Client: What is the target, and where is its site?

Consultant: It is a PAS domain S-box protein from Cohnella candidum, possibly just one domain of it. The site is helical, with nonpolar side chains bordered by charged ones. Every structure and binding verdict here is computed, not measured.

Client: Here is the target: MILTAANATLHEMLGYSPGELTGRPFGSLLTVSSRAVFQIYFQPLIKLNHKVEEMFLNLRMKSGQDFPVLLNASRMETEEGDMNECILFPMRRIIEYEKQIGASEQAAEKARAELLRLRNQVERVRGS

And the starting minibinder: SSKREEFVMEIKKAIREFANSQMEKEGFDLEEIFNGFAIAAEVLAKNLPPDDFKEALKVMKEMYEKAVEKKNQ

In silico complex, binder last:
Amino acid sequence: MILTAANATLHEMLGYSPGELTGRPFGSLLTVSSRAVFQIYFQPLIKLNHKVEEMFLNLRMKSGQDFPVLLNASRMETEEGDMNECILFPMRRIIEYEKQIGASEQAAEKARAELLRLRNQVERVRGS
Amino acid sequence: SSKREEFVMEIKKAIREFANSQMEKEGFDLEEIFNGFAIAAEVLAKNLPPDDFKEALKVMKEMYEKAVEKKNQ
């Protein structure tokens, strides 16, 4: 997804010069972890449901610092093709992150544990 | 049910594409792939029925194994 328009506030919040963000892939503004969520979950979801609400993502400022946001997006049909309209709200509150973690804590722990077990098994492959 | 199947199929495709794009980088970082998968799995576990989540997680495990193999060669 390529940024076709970005307002001055987004540039200022992320520390970019005016106009620097236009034409960049949106994913280039995300941390690697948030790029994974964006690619794996957001893009399939917006394609099928045409709307995504309250998705947490970490943007990366030009300085390299994380900049957490809440994403609302809608897919719009135009004669030029489908476009995504994204609204980003700065979210620096740990409370929103904890709320998301708490609601899915058991499932997330199981998923992480399964990945950790795989990682350990493969890394021990020839010794074990 | 057909739309649900399409959603899961698109998610599995996206998992493969994410991992492949990371592995194309010279000196790619296994930790970045693991952390991306862990956070994405957290979101998927919250939002998918259990059987669909199991399918997505299976693809993540497959791609992680491939990434480890590539890194070790």
């Amino acid at each position: 997804m390529i940024l076709t328009a970005a307002n001055a506030t987004l540039h200022e919040m992320l520390g970019y010069s005016p106009g620097e963000l236009t034409g960049r892939p949106f994913g280039s503004l995300l941390t690697v972890s948030s790029r994974a969520v964006f690619q794996i979950y957001f893009q399939p979801l917006i394609k099928l449901n045409h709307k995504v609400e309250e998705m947490f993502l970490n943007l990366r400022m030009k300085s390299g610092q994380d900049f957490p946001v809440l994403l609302n997006a809608s897919r719009m049909e135009t004669e030029e093709g489908d476009m995504n309209e994204c609204i980003l709200f700065p979210m620096r509150r740990i409370i929103e992150y904890e709320k998301q973690i708490g609601a899915s804590e058991q499932a997330a722990e199981k998923a992480r544990a399964e990945l950790l077990r795989l990682r350990n098994q493969v890394e021990r492959v020839r010794g074990s | 049910s057909s739309k649900r199947e399409e959603f899961v199929m698109e998610i599995k495709k996206a998992i493969r594409e994410f991992a492949n794009s990371q592995m194309e980088k010279e000196g790619f970082d296994l930790e970045e792939i693991f952390n991306g998968f862990a956070i994405a799995a957290e979101v998927l576990a919250k939002n998918l029925p259990p059987d669909d989540f199991k399918e997505a997680l299976k693809v993540m495990k497959e791609m992680y194994e491939k990434a480890v193999e590539k890194k070790n060669q």

How do they meet?

Consultant: Binder helices 1 and 2 cover the target's V32 to L48 region, while helices 2 and 3 lie against its S104 to V122 stretch. Each step mutates the template, the best binder so far.

Client: I only have budget for improved binding. Does F18S isn't alone here, so take the set: F18->S, A38->V, L44->I and K61->N. Does it qualify?

Consultant: It doesn't; predicted binding is flat, so the template stays. Binder S18 gives up target A36 but hydrogen-bonds to Q39, and V38 reaches target R112 and L115. Binder N61 loses the salt bridge to target E114. Gains and losses may cancel.

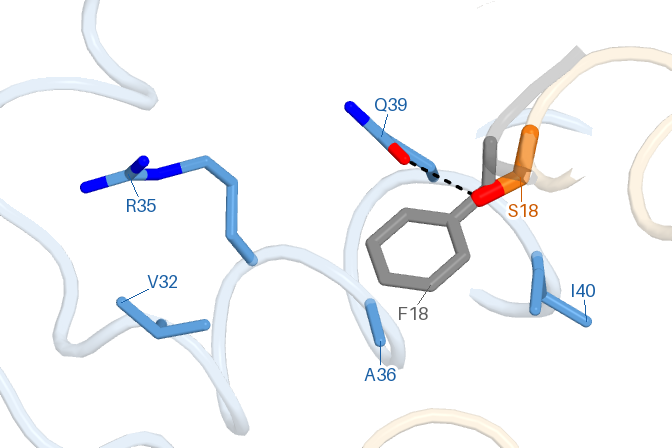
F18->S beside target A36, Q39 and I40, with the old side chain gray, the new one orange and the target blue. Here and below, any dashes link polar atoms that lie close in one sampled model; a bond that most other predictions lack is treated as absent in the text.

Client: True or false: I39->H, E42->Y, A45->I and E65->D together change binding very little.

Consultant: False; predicted binding deteriorates sharply, with no reliable placement. In the template, binder I39 touches target S33 and V37, and A45 touches A107. A polar ring or extra bulk might fit poorly there, but no mutation can be singled out.

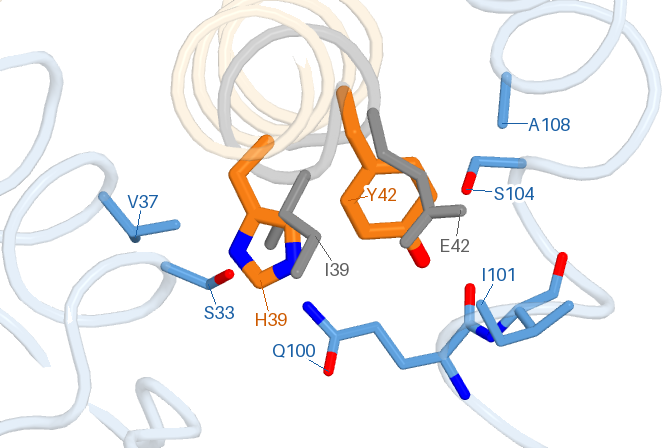
I39->H and E42->Y, overlaid on the earlier pose, near target S33, V37 and A108.

Client: Rate E6->L, A40->L, L44->I and M60->T as a set.

Consultant: Very harmful, most likely; the model finds no convincing complex. Binder A40 normally rests against target V37 and I40, where leucine may be too big. L44->I is a weaker suspect, since the first step tolerates it.

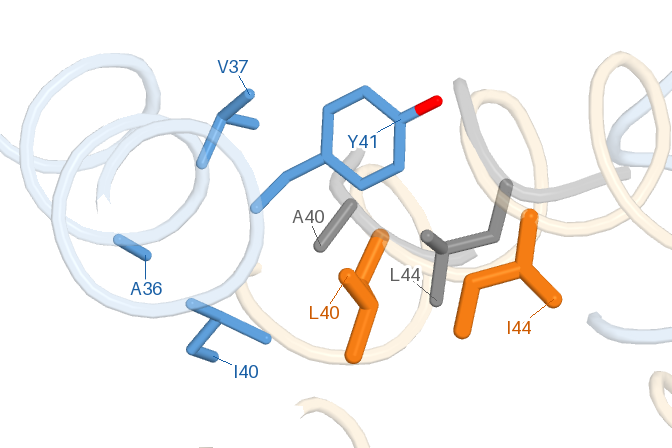
A40->L and L44->I beside target V37, I40 and Y41.

Client: Does N47->M earn a place in my budget?

Consultant: It doesn't; predicted binding goes down. Binder N47 both contacts and hydrogen-bonds to target Y41. Methionine keeps the contact but lacks the amide, so the missing bond is a plausible cause.

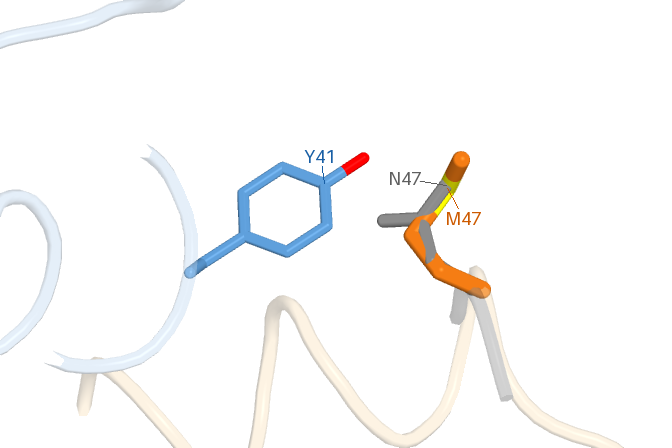
N47->M beside target Y41.

Client: True or false: A14->G makes little difference.

Consultant: False; predicted binding improves, and this becomes the template. Binder A14 leans on target I40, whereas glycine only grazes it. Binder F18 gains target R35 and Q39, and L44 gains I40, though I39 loses V37. Glycine usually costs helix stability, but removing the methyl may let these surfaces settle closer.

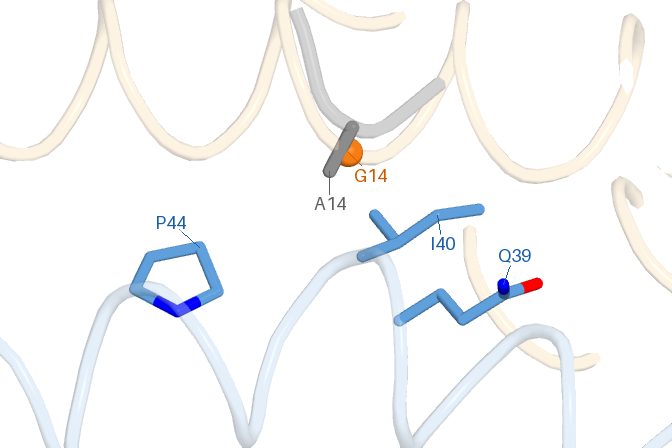
A14->G near target Q39, I40 and P44.

Client: How do you rate F18->Y, S21->M, L44->E and F53->L?

Consultant: Severely harmful, most likely, with no dependable binding mode. Binder L44 lies against target I40 and Y41, a nonpolar setting where a carboxylate would be costly to bury. That is only a suspicion, since binder F18 and F53 also hold contacts.

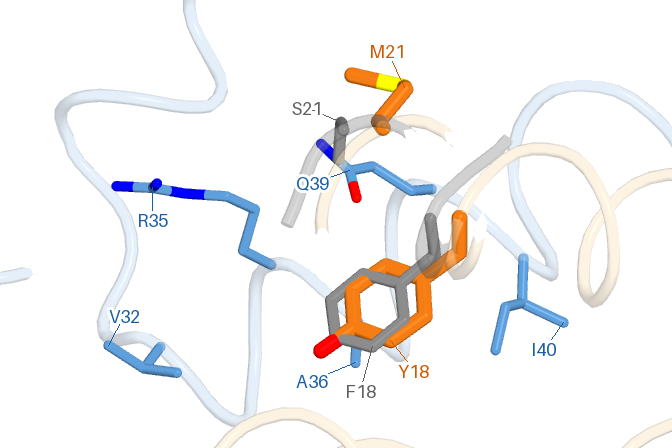
F18->Y and S21->M near target V32, R35, A36 and Q39.

Client: Does E65->G qualify as an improvement?

Consultant: It doesn't; predicted binding is level. Binder E65 touches target L118 and V122, and glycine keeps neither contact, suggesting they contribute little.

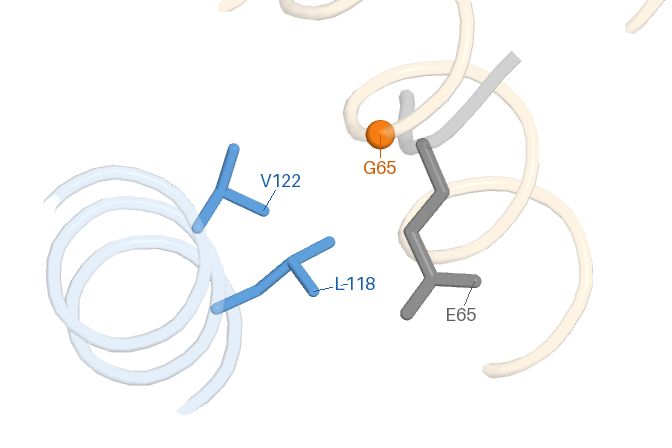
E65->G near target L118 and V122.

Client: True or false: E32->L, M60->F, K61->R and E65->Q leave binding much as it is.

Consultant: True, as predicted, so the template stands. Binder F60 fills in against target I40 and L115, while R61 swaps the E114 salt bridge for a hydrogen bond to target Q121. However, binder F37 loses target I40 and L57 loses L115, so the new ring may simply displace existing packing.

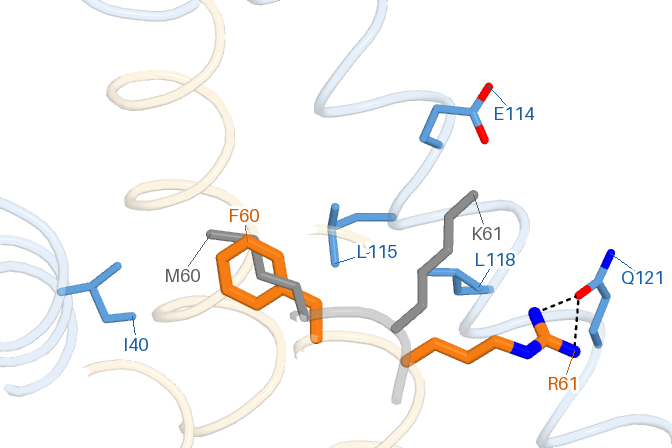
K61->R and M60->F among target I40, E114, L115, L118 and Q121.

Client: Rate K3->R, E10->M, A40->L and K71->Y.

Consultant: Harmful, most likely. Binder R3 gains a hydrogen bond to the backbone of target L48, but M10 forfeits the salt bridge to target K47. Binder L40 still meets target V37 and I40, F18 loses R35 and Q39, and Y71 has no stable partner. Lost charge pairing or crowding could each contribute.

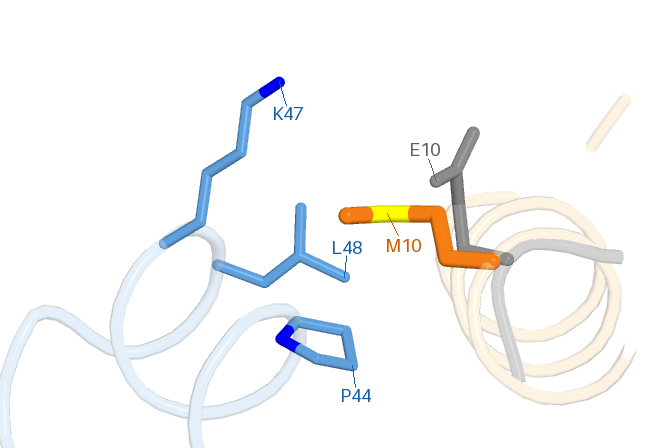
E10->M near target P44, K47 and L48, with the old binder overlaid on the new pose.

Client: Is A40->L alone worth my budget?

Consultant: It isn't; predicted binding drops. Binder L40 keeps target I40 but loses V37. Farther off, binder E10 loses its salt bridge to target K47, and F18 loses R35. I infer that the larger side chain shifts the binder on the site.

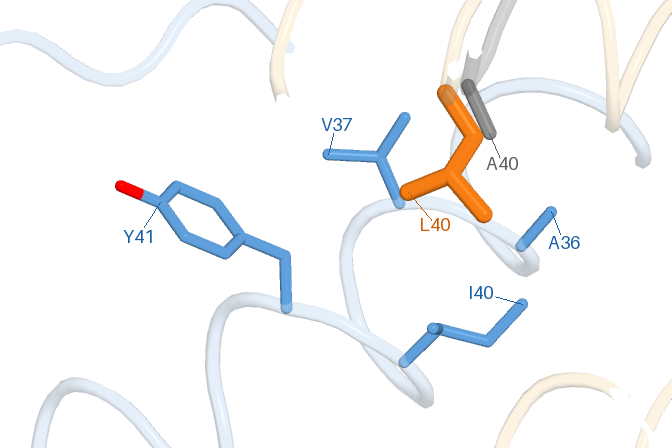
A40->L beside target A36, V37, I40 and Y41.

Client: True or false: E6->R, F18->L, L30->D and Y64->N hardly affect binding.

Consultant: False; predicted binding falls steeply, and no credible pose emerges. The set removes two binder rings: F18, spanning target V32, R35, A36 and Q39, and Y64, against target L118 and R119. Losing both may matter, though the first step tolerates serine at 18, and two charges change here too.

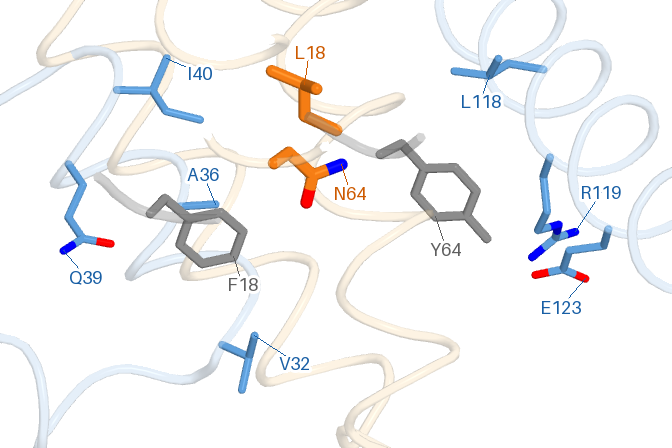
F18->L and Y64->N, overlaid on the earlier pose, near target A36, Q39, L118 and R119.

Client: What is your rating for Q22->E?

Consultant: Neutral, most likely, so it isn't kept. Binder Q22 only brushes target V32 and R35, while glutamate forms a salt bridge with R35. Such a pair at the rim may gain little over being surrounded by water.

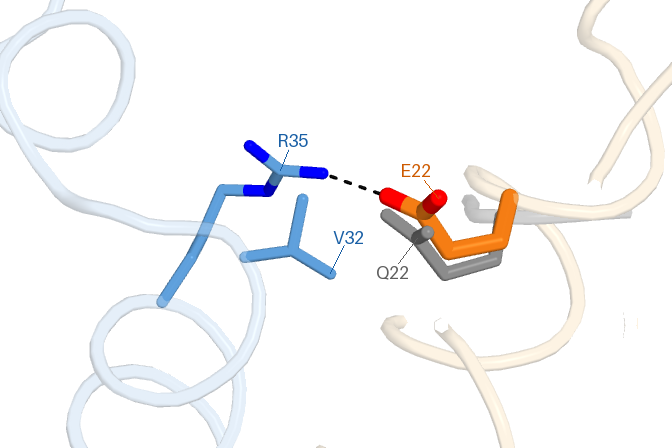
Q22->E near target V32 and R35.

Client: Do E10->D, I39->L, E42->R and K61->E qualify for funding?

Consultant: They do; predicted binding goes up, and all four enter the template. Binder D10 keeps the salt bridge to target K47, L39 adds target V37 to S33, and R42 still touches target A108. Binder E61 loses the E114 salt bridge but stays on target L118. The added nonpolar contact may help, but credit belongs to the set.

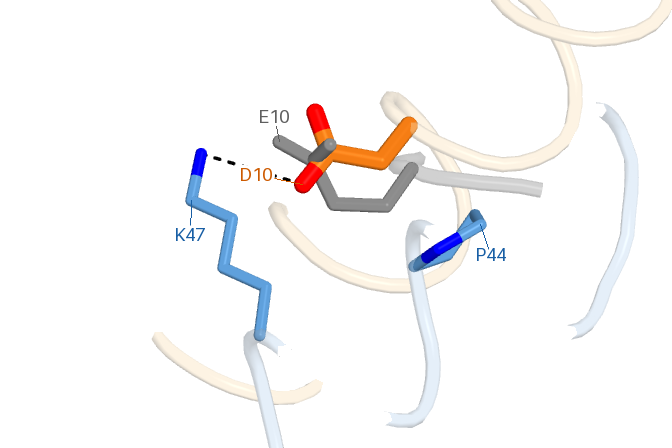
E10->D beside target P44 and K47.

Client: True or false: Y64->F changes binding very little.

Consultant: True, by prediction, and tyrosine stays. Binder Y64 rests on target L118 and R119, while phenylalanine, lacking only the hydroxyl, holds no lasting contact. That packing appears dispensable.

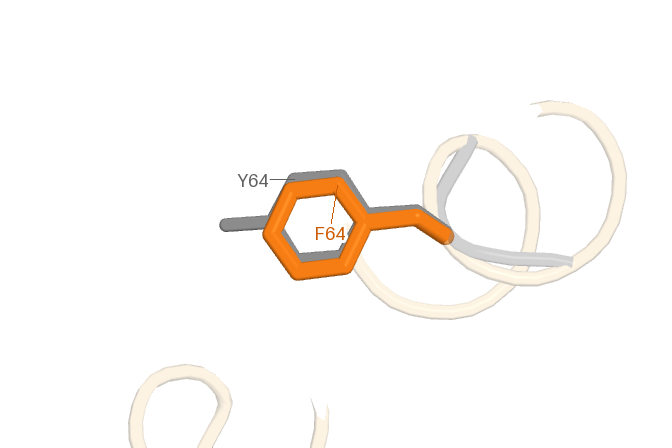
Y64->F, with the old binder overlaid on the new pose and no target residue close enough to draw.

Client: Rate F7->V, G14->A, E17->R and R42->Y.

Consultant: Strongly harmful, most likely; the binder cannot be placed with confidence. Binder F7 spans target Y41, P44, L45 and L48, which valine is probably too short to cover. G14->A also undoes an earlier gain, and tyrosine adds a ring near target A108. Their shares can't be separated.

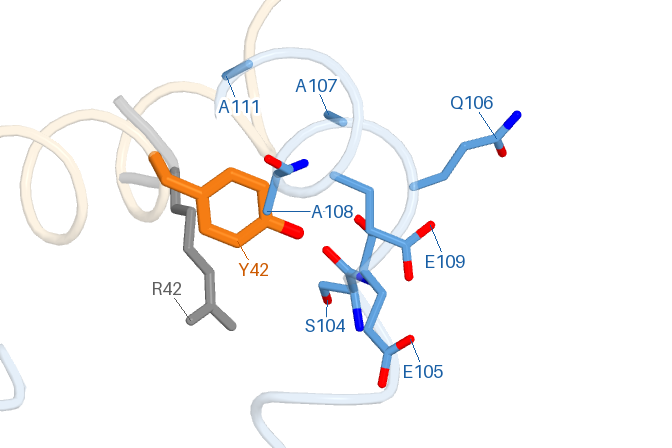
R42->Y, overlaid on the earlier pose, near target S104, A107 and A108.

Client: Would I11->M, E31->W, F34->I and N47->A fit my budget?

Consultant: They wouldn't; predicted binding declines. Binder W31 trades a salt bridge with target R119 for contact with A107 and A108. Binder I34 keeps target L115 but exchanges L116 and R119 for A108 and R112. Binder M11 moves from target P44 to I40, and A47 still touches Y41. The pattern suggests a less favorable seating.

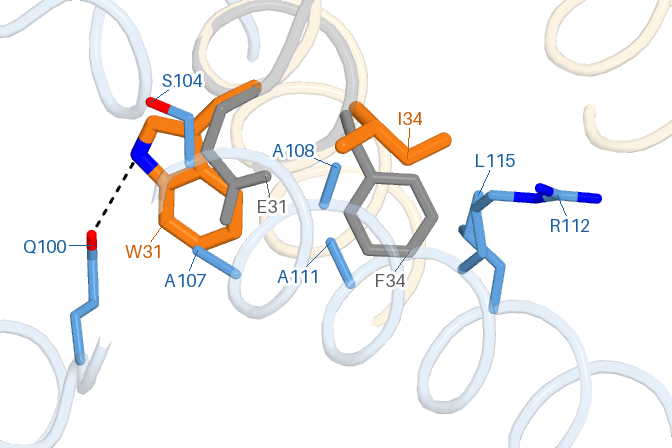
F34->I and E31->W near target A107, A108, R112 and L115, with the old binder overlaid on the new pose.

Client: True or false: G36->D has little effect.

Consultant: False; predicted binding deteriorates greatly. Binder G36 just skims target S33 and A36. Aspartate presses on target V32 and S33, while binder F37 and A40 both lose target I40, and A45 loses A107. A charged side chain in this narrow space probably wedges the helix away.

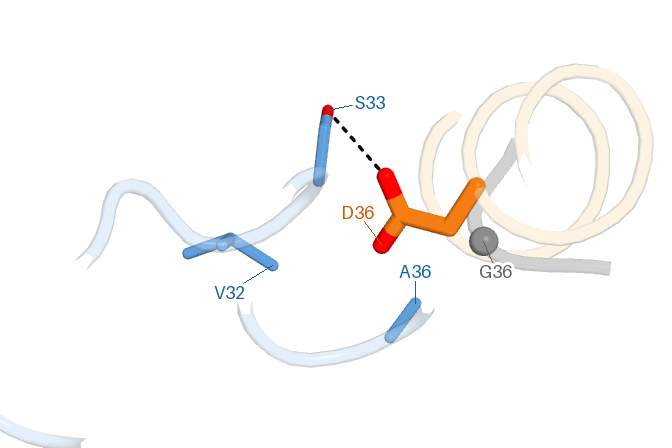
G36->D beside target V32, S33 and A36.

Client: How would you rate E31->D, A40->I, A41->S and K46->R?

Consultant: Harmful, most likely. Binder D31 retains the salt bridge to target R119, S41 remains marginal, and R46 gains target S104. The new isoleucine keeps target V37 and I40. These contacts don't explain the decline, though extra bulk at binder 40 would echo the leucine result.

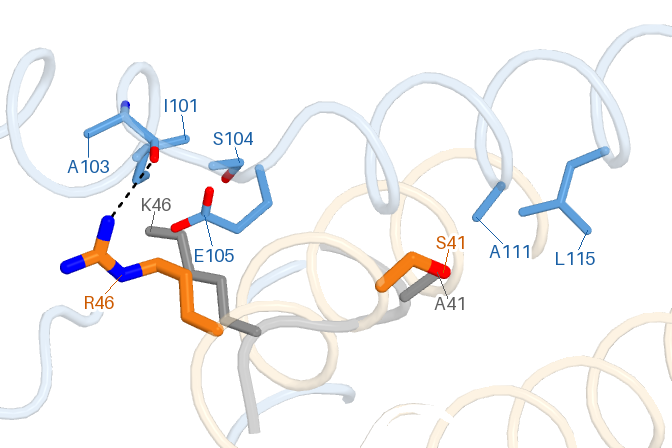
K46->R and A41->S near target S104, A111 and L115.

Client: Which design comes out best overall?

Consultant: The one carrying A14->G, E10->D, I39->L, E42->R and K61->E. It has a confidently modelled interface and is predicted to bind far better than the start.

Its sequence is: SSKREEFVMDIKKGIREFANSQMEKEGFDLEEIFNGFALAARVLAKNLPPDDFKEALKVMEEMYEKAVEKKNQ

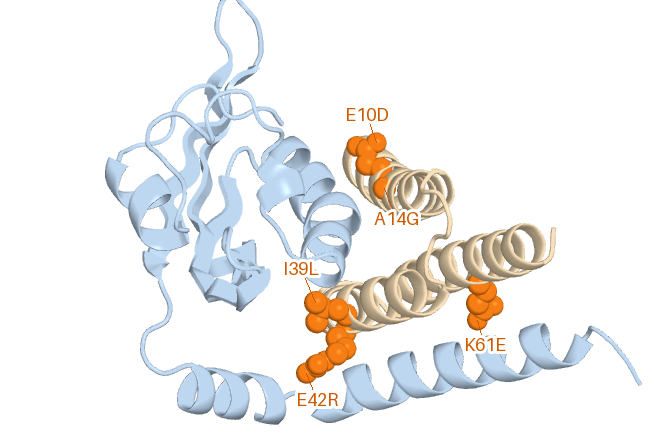
The final complex, with the target pale blue, the binder pale orange and side chains differing from the start as orange spheres.

Client: So what does this target want from a binder?

Consultant: The predictions favor nonpolar cover over both target surfaces. Binder F7 lies across target Y41, P44, L45 and L48, while F37, L39, V43 and L44 cover the patch formed by target V37, I40 and Y41. Binder F34, F53 and L57 cover target A111, L115 and L116 between them. These roles rest mainly on modelled contacts, since none is tested alone.

The clearest predicted preference is for small residues where the helices come close: glycine at binder 14 and 36, and alanine at 40. Asparagine at binder 47 is favored over methionine, although its hydrogen bond to target Y41 is absent from the final model. Acidic residues at binder 10 and 31 pair with target K47 and R119, while binder 22, 61, 64 and 65 appear more forgiving.

The predictions argue against bulk at binder 40, aspartate at 36 and, less certainly, charge at 44 or a short side chain at 7. They also discourage adding a contact, even a salt bridge, at the cost of how the helices sit together.